Biochemist: Which surface of the target does this minibinder cover?

Structural biologist: A patch of strands, loops and a little helix on a Rieske domain-containing protein from Pteriomorphia. Nothing here is measured: the structures and all effects on binding are predictions.

Biochemist: These are the sequences.

Target: MAEPRDVPKPEVEEENKWRYVGEVKELNKKKCHHVHAKSGKKYDVALFCDEGKFYAISAWCSHMGGPLYHGQIEDYNGRCHVMCPWHAYMFDLKTGTNDLGLQQDIYEIKFEKGQLYIQHDSELSLGSYVITCPVK

Starting binder, our first reference: GILREEQKEELREIFRSPSPKERRRRLRDFFIKHREEHMHTPRFGYMYRALRPAVDTKRRDRFERFLQ

Structure prediction before any mutation:
């Protein structure tokens, strides 16, 4: 029985790799997803879907750390924004900026064969990496 | 709760507007207008999230329940 051919792994030193997140059809079912970063919660992503367009923005409001993936998408000044659920600060989903000088990181997205990828330094998952739940 | 009675009345006036798009716009503007006063309450924006569906669909029962 022949063993599988030994294929070199992709170079892991490359930062900003395209990280698989999920199937576009499934991601379209919700307006936002909390995408977890393996390297630490501060690198998590809020993935928004609005009218078939996707936006990837850092998950935690730069004001005081509120969860942007709980926020509401707003058409503000003709541009798509998210309103933070803690103190109602609004961030442009394309640029990550707001009118008070706060800034969120924005991540590039690509689609391949119905799958969505985010360019990110960390492995990403729709499921949490570190969870300890009492089981009953 | 955390809203002053004057703010609740502002929300009631917004709810009475007949235009769905006008209601949503005014609700958003209400939260932007009053956020400075509520800097100590990291639940202020969650109130927008809770109210928006009731305002969008003009569901009086949900709207009034929230304001109590």
């Amino acid at each position: 029985m022949a063993e599988p051919r030994d294929v070199p792994k992709p170079e892991v030193e490359e930062e900003n790799k395209w990280r698989y997140v999920g199937e576009v059809k499934e991601l379209n079912k919700k307006k936002c997803h909390h995408v977890h970063a393996k390297s630490g919660k501060k690198y998590d992503v809020a993935l928004f879907c609005d009218e078939g367009k996707f936006y990837a923005i850092s998950a935690w409001c730069s004001h005081m750390g509120g969860p942007l993936y709980h926020g509401q998408i707003e058409d503000y000044n003709g541009r798509c924004h998210v309103m933070c659920p803690w103190h109602a600060y609004m961030f442009d989903l394309k640029t990550g900026t707001n009118d008070l000088g706060l800034q969120q990181d924005i991540y590039e997205i690509k689609f391949e064969k119905g799958q969505l990828y985010i360019q990110h330094d960390s492995e990403l998952s729709l499921g949490s990496y570190v969870i300890t739940c009492p089981v009953k | 709760g955390i809203l002053r009675e004057e703010q609740k009345e502002e929300l009631r006036e917004i709810f009475r507007s007949p235009s769905p798009k006008e209601r949503r716009r005014r609700l958003r503007d209400f939260f932007i207008k009053h956020r400075e006063e509520h800097m100590h309450t990291p639940r202020f924006g969650y109130m927008y999230r809770a109210l928006r569906p009731a305002v969008d669909t003009k569901r009086r029962d949900r709207f009034e329940r929230f304001l109590q």

What does Y48→L do, in the binder's third helix?

Structural biologist: Predicted binding is essentially unchanged, so the reference stays. Leucine still lies against the target's Q72 and M83 but cannot hydrogen-bond to its E74. The binder's F31 and I32 gain packing, which may offset this and other losses.

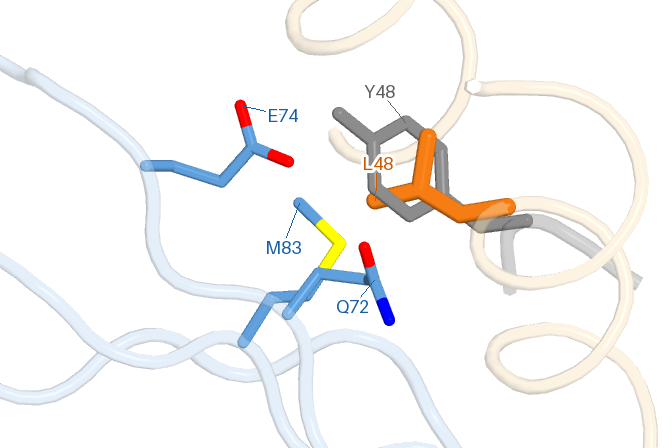
Binder Y48→L near target Q72, E74 and M83, with the old side chain gray, the new one orange and target residues blue. In every panel, a dashed line is a polar contact in that particular model; only those that persist from model to model count as bonds in the text.

Biochemist: What about R28→Q in the second helix, with R52→A in the third?

Structural biologist: The modelled interface improves, and this becomes the reference. Both arginines formed salt bridges with target E74. Q28 hydrogen-bonds to that acid and the D75 backbone, while A52 makes no lasting contact. Those salt bridges appear dispensable, though neither change can be credited alone.

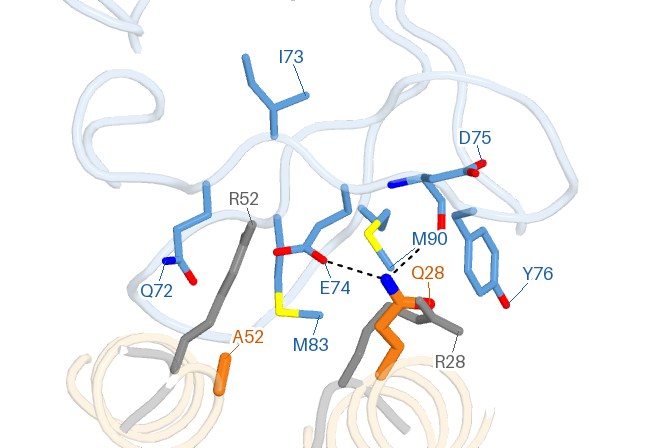
Binder R28→Q and R52→A near target Q72, E74, D75 and M90.

Biochemist: And R35→F in the second helix, with G45→E in the third?

Structural biologist: That is a far poorer predicted binder, with no reliable placement. R35 hydrogen-bonded to the target's A88 backbone, which a phenyl ring cannot do. G45 made backbone bonds to target P85 and W86, where glutamate may not fit.

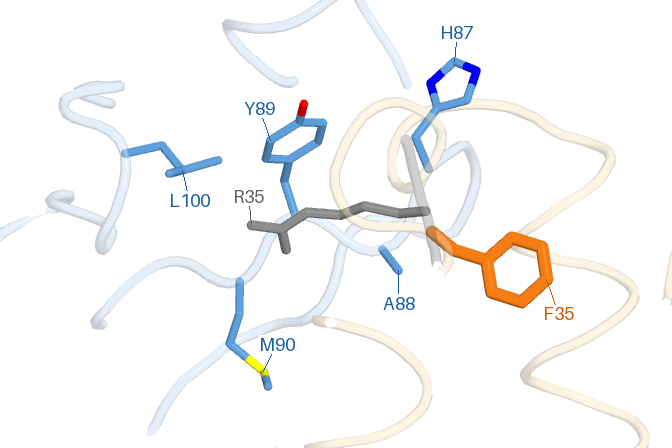
Binder R35→F on the reference's pose, near target H87, A88 and Y89.

Biochemist: How do F31→Y and R35→L fare in the second helix?

Structural biologist: Predicted affinity is much lower, and the docking is uncertain. F31 rested on target A88, where an added hydroxyl may lack room, and leucine cannot supply R35's hydrogen bond. Either could be responsible.

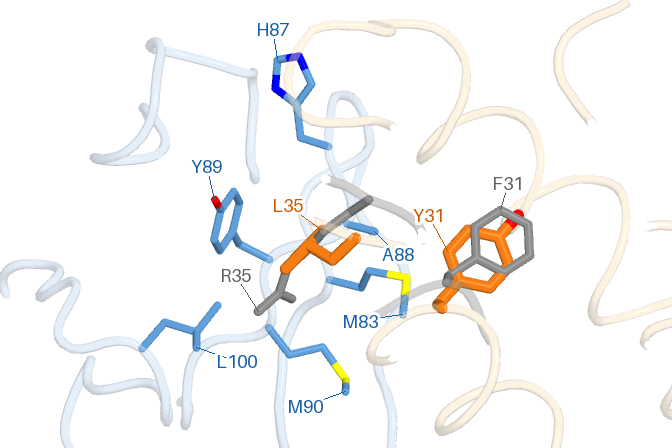
Binder F31→Y and R35→L near target M83, A88 and Y89.

Biochemist: What happens with Y46→F in the third helix?

Structural biologist: It is computed to be unfavorable. The ring still touches target P85 and W86, but its hydrogen bond and packing with H70 disappear. Only a hydroxyl is removed, so that group probably secures the histidine contact.

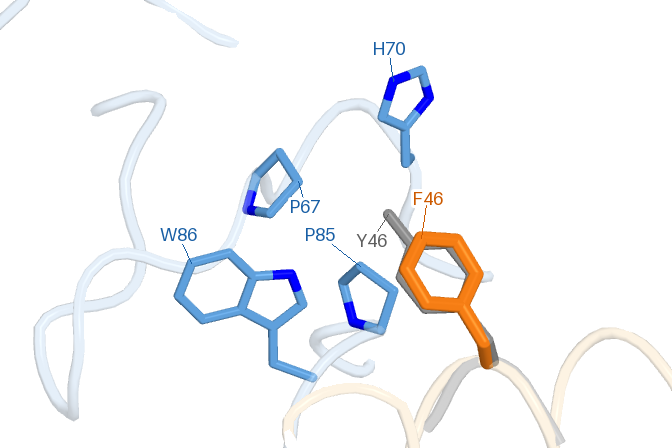
Binder Y46→F near target H70, P85 and W86.

Biochemist: And M39→Q with T41→Y, in the loop between those helices?

Structural biologist: Predicted binding is improved, giving a new reference. Methionine packed against target H63, H87 and Y89. Glutamine's amide instead hydrogen-bonds to H63 and Y89, and the backbone bond to H87 persists. Position 41 only grazes the target before and after, so its contribution is unclear.

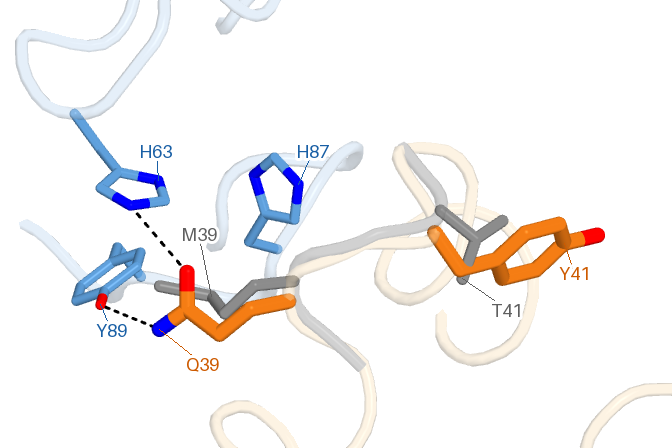
Binder M39→Q and T41→Y near target H63, H87 and Y89.

Biochemist: What does Q39→L do?

Structural biologist: Predicted affinity is about the same, and Q39 stays. Leucine loses the amide's bonds but packs against target H87 and keeps the backbone bond, while binder E36 picks up target Y89. The amide therefore seems replaceable.

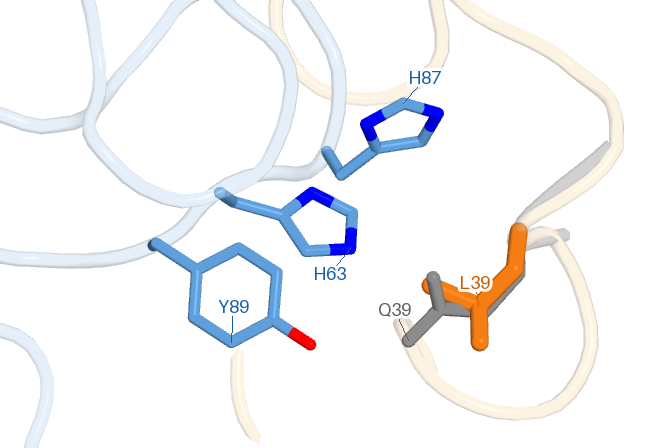
Binder Q39→L near target H63, H87 and Y89.

Biochemist: How about R24→K in the second helix, with Y41→Q?

Structural biologist: The modelled interface deteriorates sharply. Yet lysine preserves the salt bridge to target E74, and position 41 still just brushes W86 and H87. The contacts don't explain the drop.

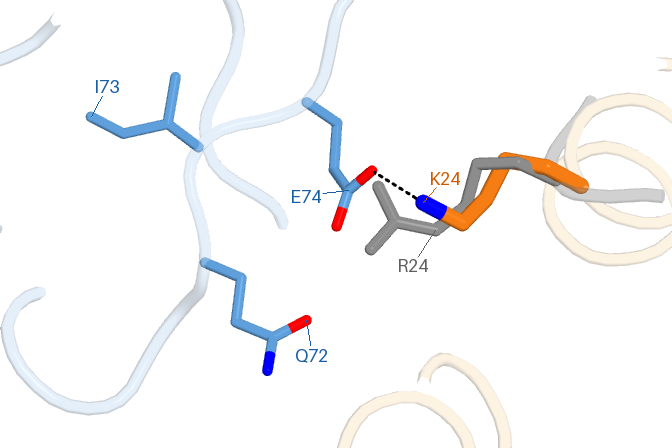
Binder R24→K near target Q72, I73 and E74.

Biochemist: And Y46→F with Y48→Q?

Structural biologist: Predicted binding is greatly reduced, with no dependable arrangement. Y46→F was already unfavorable alone. Glutamine also removes the ring lying against target E74 and M83, perhaps replacing it less well than hydrophobic leucine did.

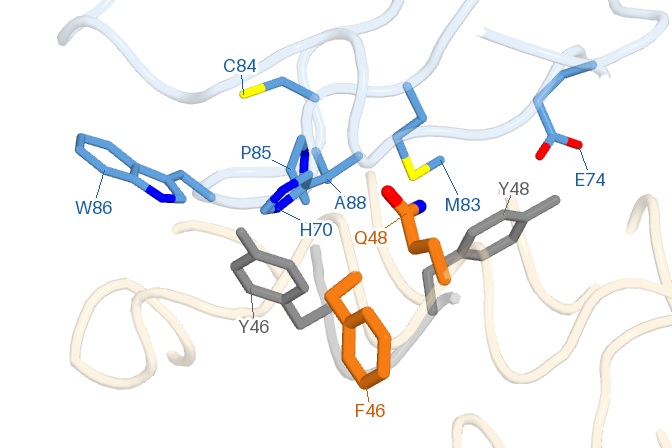
Binder Y46→F and Y48→Q on the reference's pose, near target H70, E74 and M83.

Biochemist: What comes of Q28→R with Y41→E?

Structural biologist: The pair is computed to be strongly unfavorable. Arginine regains its salt bridge with target E74 but gives up the bond to the D75 backbone, and binder F44 slips off target A88. E41 hardly reaches the target, so the cause is unresolved.

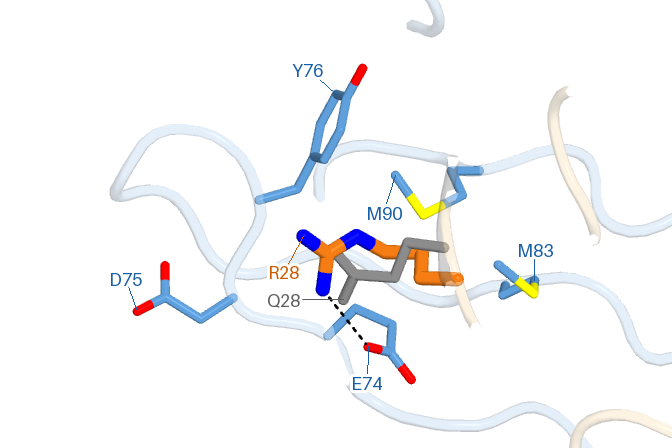
Binder Q28→R near target E74, D75, Y76 and M90.

Biochemist: And R43→L with F44→G, where the loop enters the third helix?

Structural biologist: This design is a much poorer predicted binder and finds no convincing position. R43 had little contact, but F44 packed against target A88 and bonded to the W86 backbone. Glycine removes the ring and may loosen the helix's start.

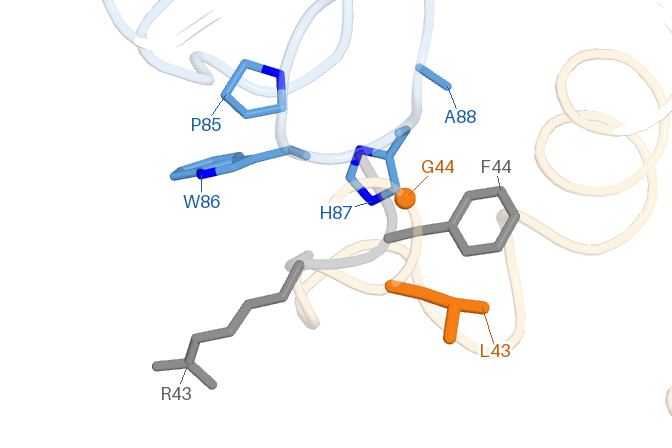
Binder R43→L and F44→G near target P85, W86 and A88.

Biochemist: What about Q28→R with Q39→G?

Structural biologist: Predicted affinity is far lower, and the placement is unreliable. Both glutamines go, which bonded to target E74 and D75 at one site and H63 and Y89 at the other. Since methionine and leucine serve at 39, glycine might simply be too small or flexible.

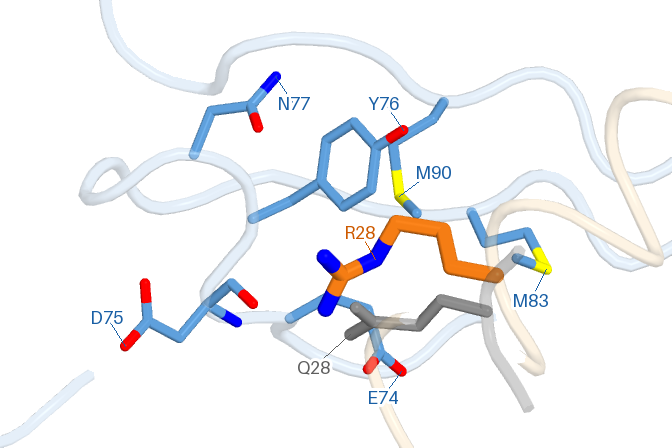
Binder Q28→R on the reference's pose, near target E74, D75 and Y76.

Biochemist: And Q28→E with Y41→L?

Structural biologist: Predicted binding falls steeply, leaving no trustworthy pose. Glutamate cannot donate glutamine's hydrogen bonds and would put a negative charge beside target E74 and D75. Repulsion is plausible, but losing Y41 could also matter.

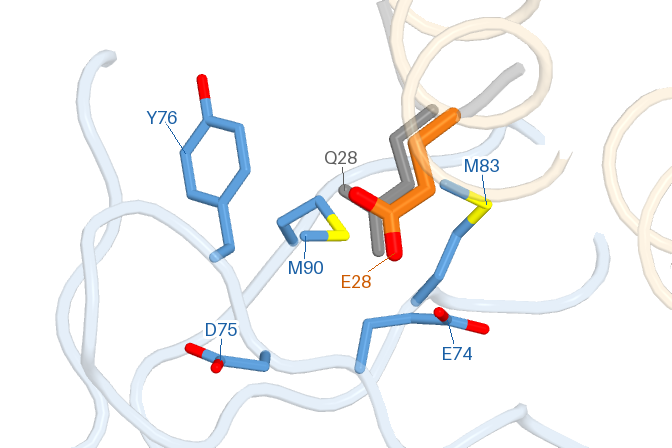
Binder Q28→E near target E74, D75 and Y76.

Biochemist: How does Y46→L fare?

Structural biologist: The modelled interface deteriorates badly. Leucine holds on to target P85 but loses both H70 and W86. Phenylalanine kept W86 and suffered less, suggesting that ring and hydroxyl each contribute.

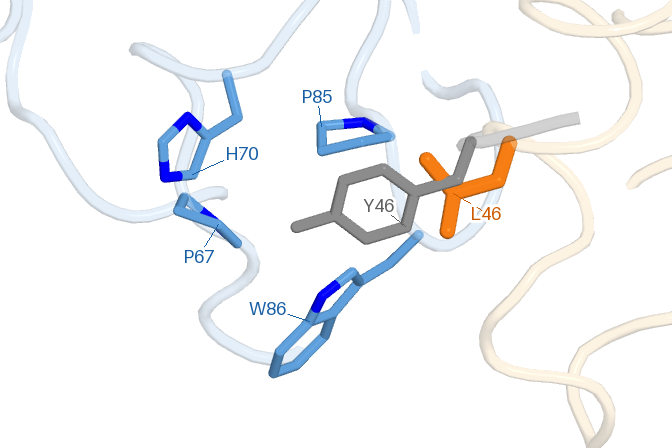
Binder Y46→L near target H70, P85 and W86.

Biochemist: And R49→Y, in the third helix?

Structural biologist: It is a far better predicted binder and becomes the reference. Arginine touched target Q72 and bonded to the H70 backbone. Tyrosine packs against G71, Q72, M83 and P85 and hydrogen-bonds to the backbones of Q72 and M83. Its ring probably fills a hollow there, anchored by the hydroxyl.

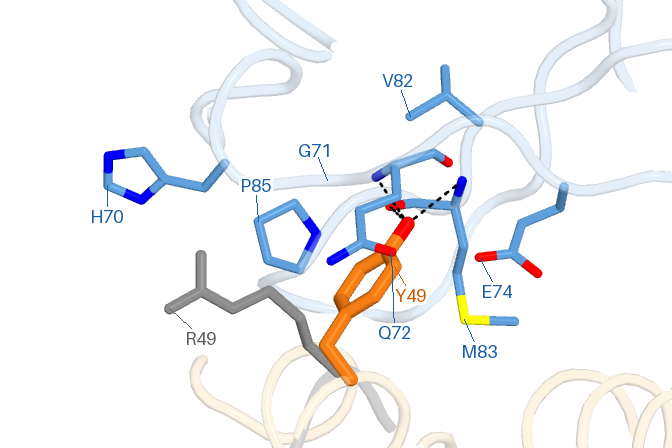
Binder R49→Y near target G71, Q72, M83 and P85.

Biochemist: What do Y46→K and Y48→W do together?

Structural biologist: They are computed to be highly unfavorable. Tryptophan retains the contacts with target E74 and M83, but lysine loses H70 and W86, and the binder's Q28 and Q39 shed hydrogen bonds. Earlier results make position 46 the likelier cause.

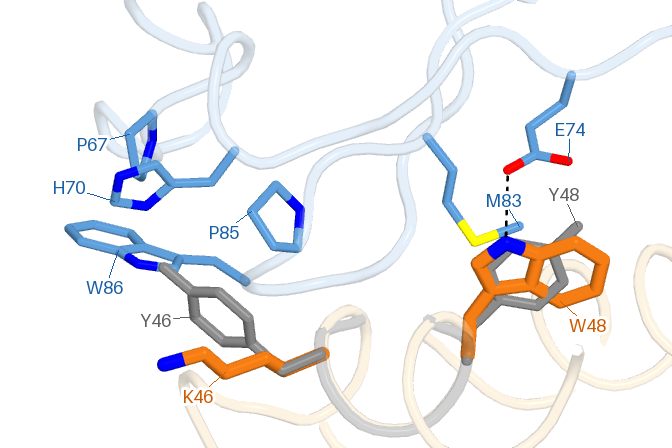
Binder Y46→K and Y48→W near target H70, E74, M83 and W86.

Biochemist: And I32→P in the second helix, with Q39→I?

Structural biologist: Predicted binding is severely reduced, with no credible docking. I32 lay against target Y76 and M90, and proline may distort its helix. Isoleucine also cannot make Q39's bond to target H63, although leucine was tolerated there.

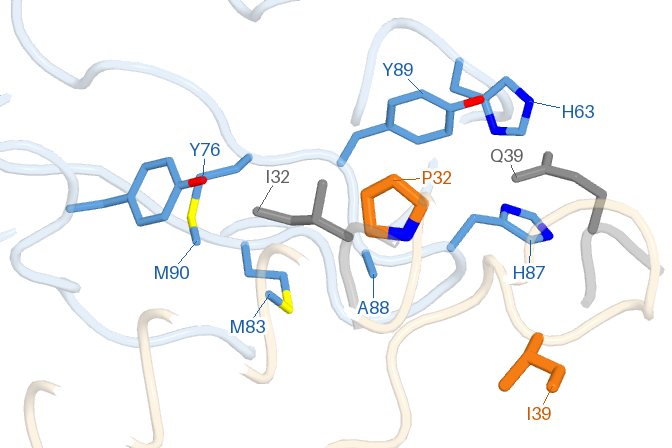
Binder I32→P and Q39→I on the reference's pose, near target H63, Y76 and M90.

Biochemist: What about Q28→E with R35→L?

Structural biologist: Predicted affinity is much lower, and the pose is in doubt. Glutamate would face the target's acidic E74, while leucine forfeits R35's bond to the A88 backbone and its salt bridge with D99. Both could hurt.

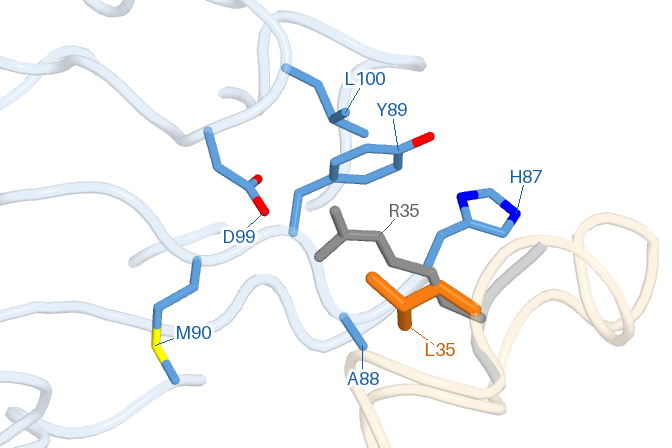
Binder R35→L on the reference's pose, near target A88, Y89 and D99.

Biochemist: Which design is best overall?

Structural biologist: The one carrying R28→Q, M39→Q, T41→Y, R49→Y and R52→A. It is a far better predicted binder than the start, with a confidently modelled interface.

Final binder: GILREEQKEELREIFRSPSPKERRRRLQDFFIKHREEHQHYPRFGYMYYALAPAVDTKRRDRFERFLQ

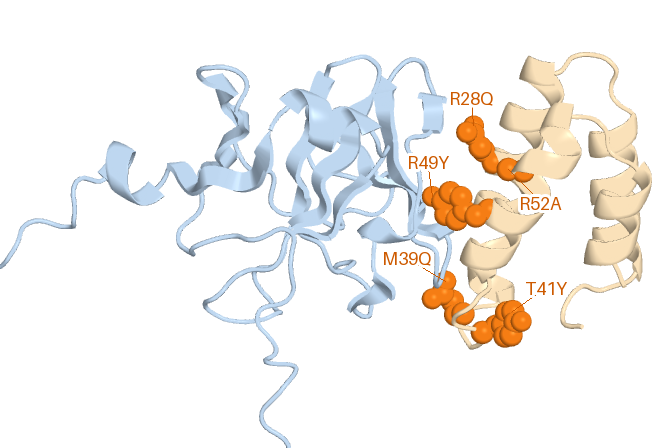
The final complex, with the target pale blue, the binder pale orange and side chains that differ from the start as orange spheres.

Biochemist: So what does this target want from a binder?

Structural biologist: The predictions most clearly favor tyrosines at binder positions 46 and 49, the first against target H70, P85 and W86, the second against G71, Q72, M83 and P85. Position 48 accepts tyrosine or leucine against target M83, and 39 accepts glutamine or leucine beside target H87.

With less certainty, since the evidence comes from paired changes, they favor F44 and G45 for the backbone approach to target W86, hydrophobic F31 and I32 over target M83 and M90, and R35 reaching target A88 and D99. Near target E74, they favor R24 and the neutral donor Q28. Y41 is worth retaining, although its contacts don't say why.

They argue against replacing Y46 and, more tentatively, against an acid at 28, a hydrophobic residue at 35, proline at 32, glycine at 39 or 44, and bulk at 45.